How can a small protein cover a long stretch of helices where oily and aromatic side chains lie among polar and charged ones? Burying nonpolar surface generally helps proteins associate, but a polar group taken out of water needs a new partner. This site on an ESAT-6-like protein from Streptosporangiaceae poses that problem to a 91-residue minibinder.

Target sequence: MTDFFGANPTQIKAASGHVVDTAQYVEGLREAVESTANGLLHTGWLGPAASKFQRAMTVWDQSMRSVRQDLEGIAERMGINAITYSAADQDVQDAVGRVESLINVDIR

Starting binder: QEASEVEKLLRFFEKNDDDDDDPDRPKVKAEFREFAIERVTRATSSFIKFLREVAKDSPDEQRDKIREVIRKALDLRRQFARRLLKAFSSQ

Backbone model:
Amino acid sequence: MTDFFGANPTQIKAASGHVVDTAQYVEGLREAVESTANGLLHTGWLGPAASKFQRAMTVWDQSMRSVRQDLEGIAERMGINAITYSAADQDVQDAVGRVESLINVDIR
Amino acid sequence: QEASEVEKLLRFFEKNDDDDDDPDRPKVKAEFREFAIERVTRATSSFIKFLREVAKDSPDEQRDKIREVIRKALDLRRQFARRLLKAFSSQ
Repeated sequence: MTDFFGANPTQIKAASGHVVDTAQYVEGLREAVESTANGLLHTGWLGPAASKFQRAMTVWDQSMRSVRQDLEGIAERMGINAITYSAADQDVQDAVGRVESLINVDIR
Repeated sequence: QEASEVEKLLRFFEKNDDDDDDPDRPKVKAEFREFAIERVTRATSSFIKFLREVAKDSPDEQRDKIREVIRKALDLRRQFARRLLKAFSSQ
């Protein structure tokens, strides 16, 4: 059954997983940037330049967390859509009535 | 207005899950990918630009460490674009 994204449920679930992986990968890079920045601040660096650096880190960190949350939200909705069009139980009585409560079909 | 654009895209994904014949479905998916890449690129580029300004006024030791943060941010910008493009194009 072709779904609303022009792809079958398995392809949507795979894409959802890749978006989640991307969000987690970006979070790892964000943590690496933060760790490096904290190492710098722990050298006893003080004054206006250090304050500006810390503020820039805070703004960027908040932006990256916002993007990660958006990616995770979209991946979750993609996963819900894949479940919605799941073929895990394809008999007529179950196709529509089970969309909300059943596991999607993995058709890799 | 970026928050508004992201919200519109999220709502569009939710809206279009009902429609098999929606001619805009592939377009929205491509637009989301490009929008997400642009958002990360813009935020990270602004961060890098600000860090370079701070580095100009910093002692050599701090400047070198700020450059290390910049290098990691540049890598993030490149790798995010690559991975997101792969995630949607592997279909």

All structures and binding effects described here are computed, not measured in a laboratory. Each variant is made from, and compared with, the best binder so far, called the parent sequence. Mutations are always in the binder.

Problem: Are Q62→E and L76→A likely to make the binder stickier toward the target?

Solution: Yes, likely stickier, and both are carried forward. In helix 3, Q62 lies against target L40 and W45; glutamate keeps the W45 contact and adds a hydrogen bond to it. Position 76 still meets target L29 as alanine, and the binder shifts, bringing its F80 onto that leucine too. Either the new bond or the smaller side chain could be responsible.

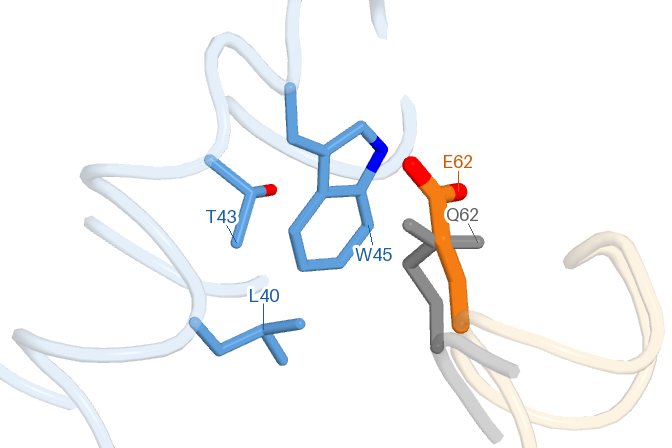
Q62→E, with the old side chain gray, the new one orange, and target L40, T43 and W45 blue. Here and below, any dashes link polar atoms that lie close in one sampled model; the text goes by what most predictions agree on, which may be fewer bonds.

Problem: Could you check whether A73→K is predicted to give the target a stronger partner?

Solution: No, a far weaker one is predicted. A73 in helix 3 only grazes target V33, and with lysine the binder cannot be placed reliably. A long, charged side chain probably fits poorly beside this nonpolar surface.

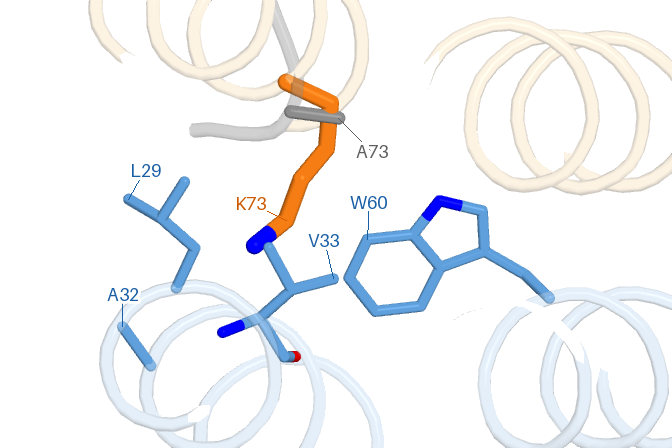
A73→K overlaid on the parent's pose, with target L29, A32, V33 and W60.

Problem: What does F35→E do to the binder's predicted affinity?

Solution: It lowers predicted affinity. Neither residue at this helix 2 position makes a lasting target contact, yet the binder moves, parting its V6 from target D70 and its L10 from target I74. The effect may be indirect.

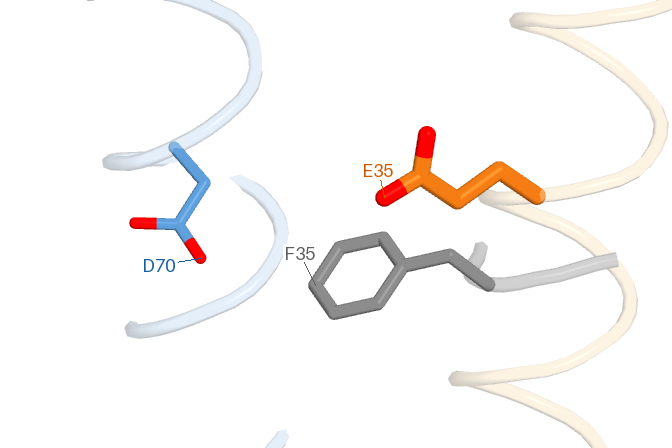
F35→E with target D70.

Problem: Do F35→H and L51→W give better modelled affinity than the parent sequence has?

Solution: No, far poorer modelled affinity. In helix 2, F35 has no consistent partner on the target, while L51 rests on target F53. The variant yields no trustworthy complex. Tryptophan may crowd that contact, though histidine could share the blame.

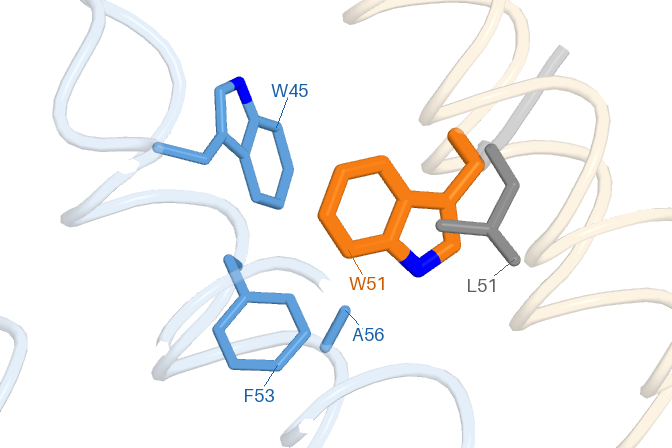
L51→W with target W45, F53 and A56.

Problem: Are R25→K and K65→W likely to make the binder stickier?

Solution: No, likely much less sticky. R25 in helix 2 has no regular target contact, and K65 in helix 3 leans on target L40. After mutation, the binding arrangement is uncertain. The bulky ring is the more drastic change, but its effect is not isolated.

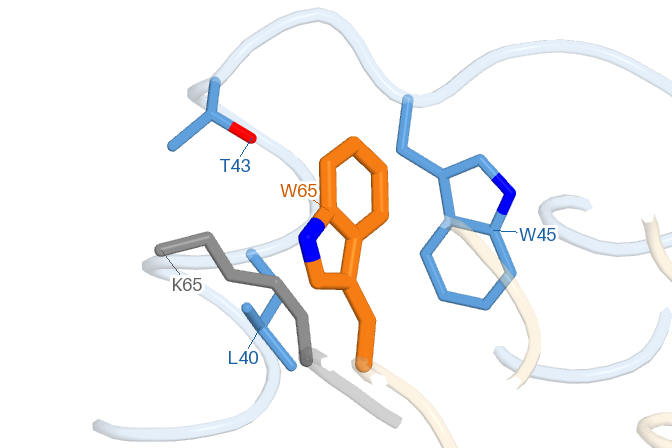
K65→W with target L40, T43 and W45.

Problem: Should we expect R39→Q and F80→N to give the target a stronger partner?

Solution: No, expect a weaker one. R39 in helix 2 forms a salt bridge with target D70, hydrogen-bonds to S66 and lies along V67; glutamine merely brushes V67. F80 in helix 3 covers target T22, Y25, V26 and L29, whereas asparagine keeps only V26. Both the lost charge pair and the lost nonpolar cover plausibly matter.

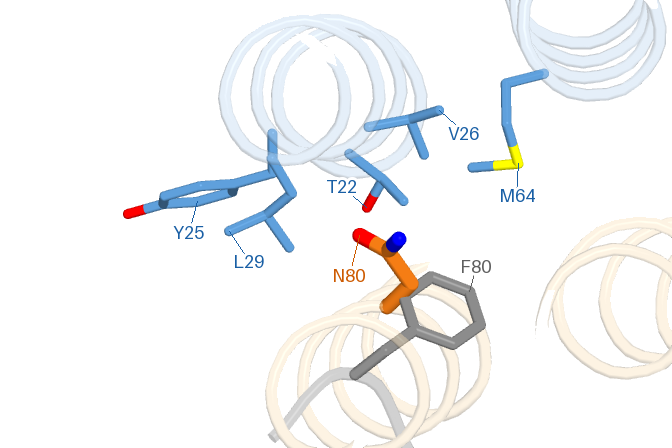
F80→N with target T22, Y25, V26, L29 and M64.

Problem: What does V54→K do to computed affinity?

Solution: Computed affinity falls sharply. V54 in helix 2 nestles against target A49 and K52, and the variant finds no dependable placement. Extra length and a positive charge near target K52 are possible causes.

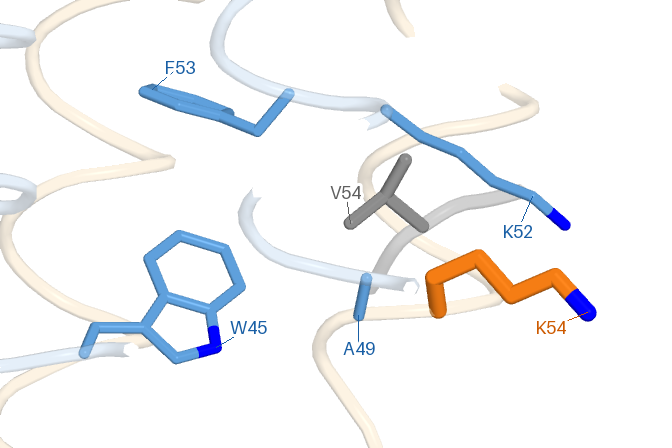
V54→K overlaid on the parent's pose, with target W45, A49, K52 and F53.

Problem: Do V69→W and A87→R improve on the parent sequence's predicted affinity?

Solution: No, predicted affinity is far poorer. In helix 3, V69 fits against target A37 and F53, while A87 skims target H18. No convincing complex emerges for the variant. Tryptophan may overfill the valine's space, although arginine could also interfere.

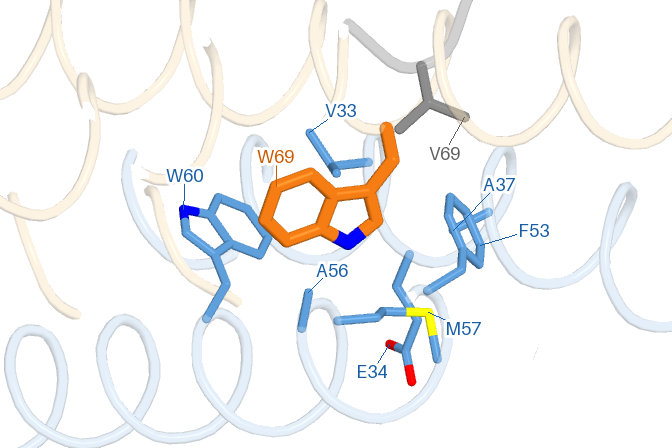
V69→W overlaid on the parent's pose, with target V33, E34, A37, F53, A56, M57 and W60.

Problem: Is K29→Y likely to make the binder stickier?

Solution: Yes, likely much stickier, and it joins the parent sequence. K29 in helix 2 has no stable target contact, but tyrosine reaches target A15. Binder F35 also gains target I74, and binder T44 trades its hydrogen bond to target W60 for packing. The ring probably helps by covering additional nonpolar surface.

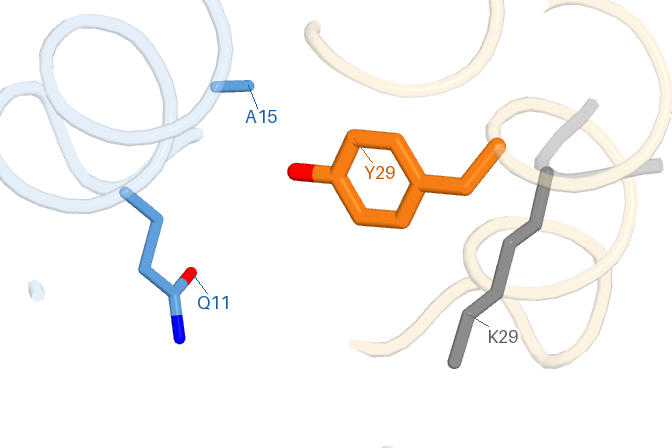
K29→Y with target Q11 and A15, the old binder overlaid on the new pose.

Problem: Would L9→M and D19→L give the target a stronger partner in the model?

Solution: No, the modelled partner is weaker. L9 in helix 1 lightly touches target I74, as loop residue D19 does target G6. Neither replacement holds a contact, and the binder shifts, separating its F50 and L51 from target R55 and A56. Such faint starting contacts explain little.

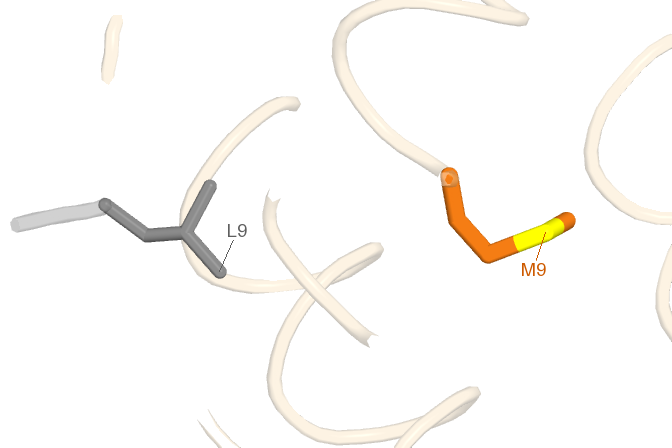
L9→M, the old binder overlaid on the new pose, with no target residue near enough to draw.

Problem: What do P23→R and E68→K do to predicted affinity?

Solution: They raise predicted affinity, and both are kept. Loop position 23 makes no sustained target contact before or after. In helix 3, E68 only grazes target T36 and L40, whereas lysine settles against L40. Its longer hydrocarbon stem may suit leucine, but the credit cannot be divided between the mutations.

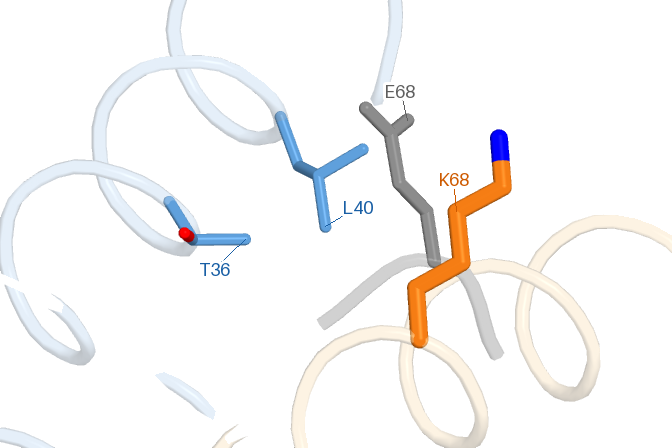
E68→K with target T36 and L40.

Problem: Do L10→F and K65→Y give better computed affinity than the parent sequence has?

Solution: No, far poorer computed affinity. L10 in helix 1 has no firm target contact, while phenylalanine meets target G73, I74 and R77. K65 touches target L40 and W45, but tyrosine retains only L40, and binder E62 loses target A49 as the pose changes. Losses around target W45 may outweigh the added contacts.

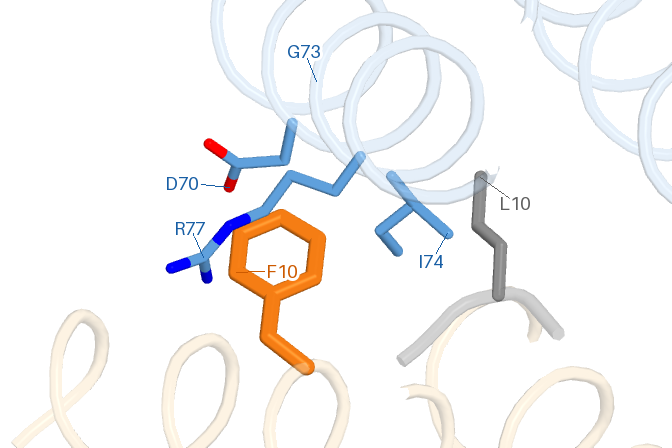
L10→F with target D70, G73, I74 and R77, the old binder overlaid on the new pose.

Problem: Are R25→K and V40→A likely to make the binder stickier?

Solution: No, likely far less sticky. In helix 2, previously unengaged position 25 now reaches target F5, and position 40 exchanges glancing contacts with target V26 and V67 for M64. The binder shifts, pulling its F13 off target M78 and its F32 off target T22, which may be the cost. R25→K has now accompanied two large setbacks, but never alone.

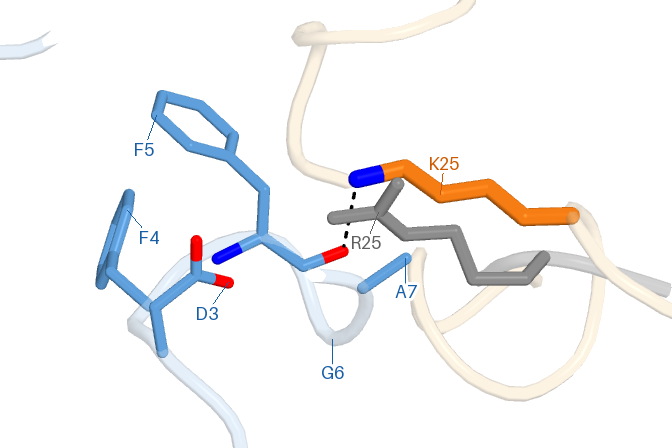
R25→K with target D3, F4, F5, G6 and A7.

Problem: Can you tell me whether R39→I is predicted to give the target a stronger partner?

Solution: No, the prediction is a far weaker one. Isoleucine cannot reproduce arginine's bonds to target S66 and D70, and the binder has no reliable pose. Together with the glutamine variant, this suggests that the position needs reach and positive charge.

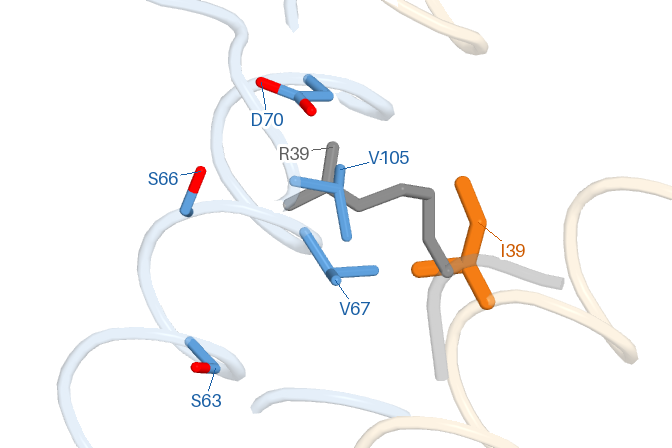
R39→I with target S63, S66, V67, D70 and V105.

Problem: What does A43→D do to modelled affinity?

Solution: It greatly lowers modelled affinity. A43 in helix 2 brushes target W60, S63 and M64. Aspartate hydrogen-bonds to target S63, but the binder moves, its F35 losing target I74 and its K68 losing target L40. The bond probably cannot repay the cost of partly burying a charge.

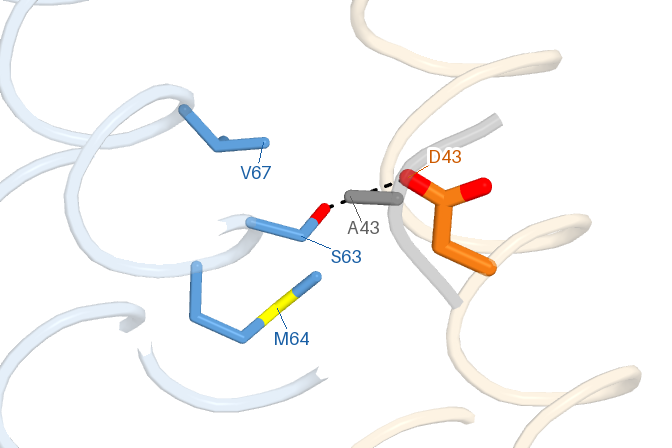
A43→D with target S63, M64 and V67.

Problem: Does D75→K give better predicted affinity than the parent sequence has?

Solution: No, predicted affinity is about equal, so the parent sequence stays. The pose shifts, but neither residue at this helix 3 position engages the target consistently, which may explain why reversing the charge matters little.

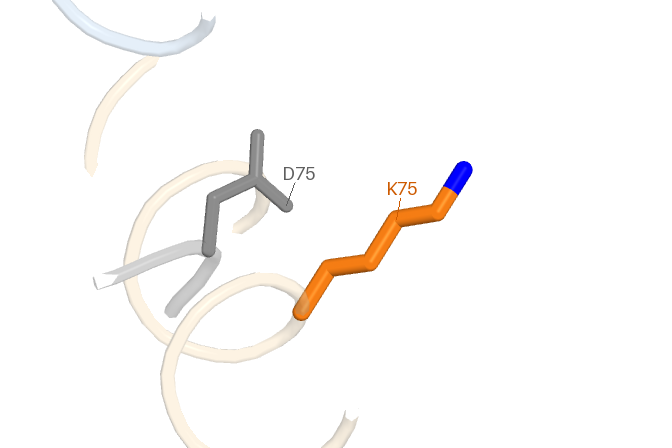
D75→K, the old binder overlaid on the new pose, with no target residue near enough to draw.

The best design overall carries K29→Y, Q62→E, L76→A, P23→R and E68→K. It is predicted to bind far better than the starting binder, with a confidently modelled interface.

Final binder: QEASEVEKLLRFFEKNDDDDDDRDRPKVYAEFREFAIERVTRATSSFIKFLREVAKDSPDEERDKIRKVIRKALDARRQFARRLLKAFSSQ

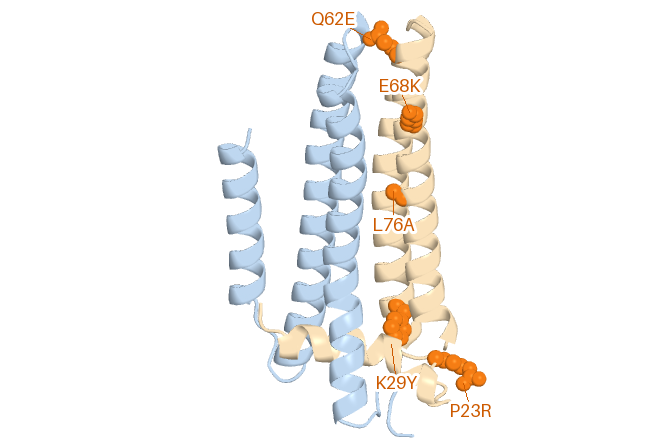
The final complex, with the target pale blue, the binder pale orange and side chains that differ from the start as orange spheres.

The predictions favor a largely nonpolar face built from binder helices 2 and 3. Binder F32 and F35 cover target L71 and I74; binder F47 meets target V33, A56, M57 and W60; and binder F80 spans target T22, Y25, V26 and L29. Moderate aliphatic side chains suit binder positions 51, 54 and 69, and alanine suits 43 and 73. Polar anchors complete the face: binder R39 pairs with target D70 and S66, and binder E62 hydrogen-bonds to target W45 and the backbone of A49.

Tyrosine at binder position 29 gives the clearest single predicted gain, although its contact with target A15 is not among the final design's main ones. Binder E62 with A76, and R23 with K68, are supported only as pairs. The predictions argue against replacing binder R39 or putting charge at 35, 43, 54 or 73 and, less certainly, against large rings at 10, 51, 65 or 69. They favor a new contact only when the rest of the interface can accommodate it.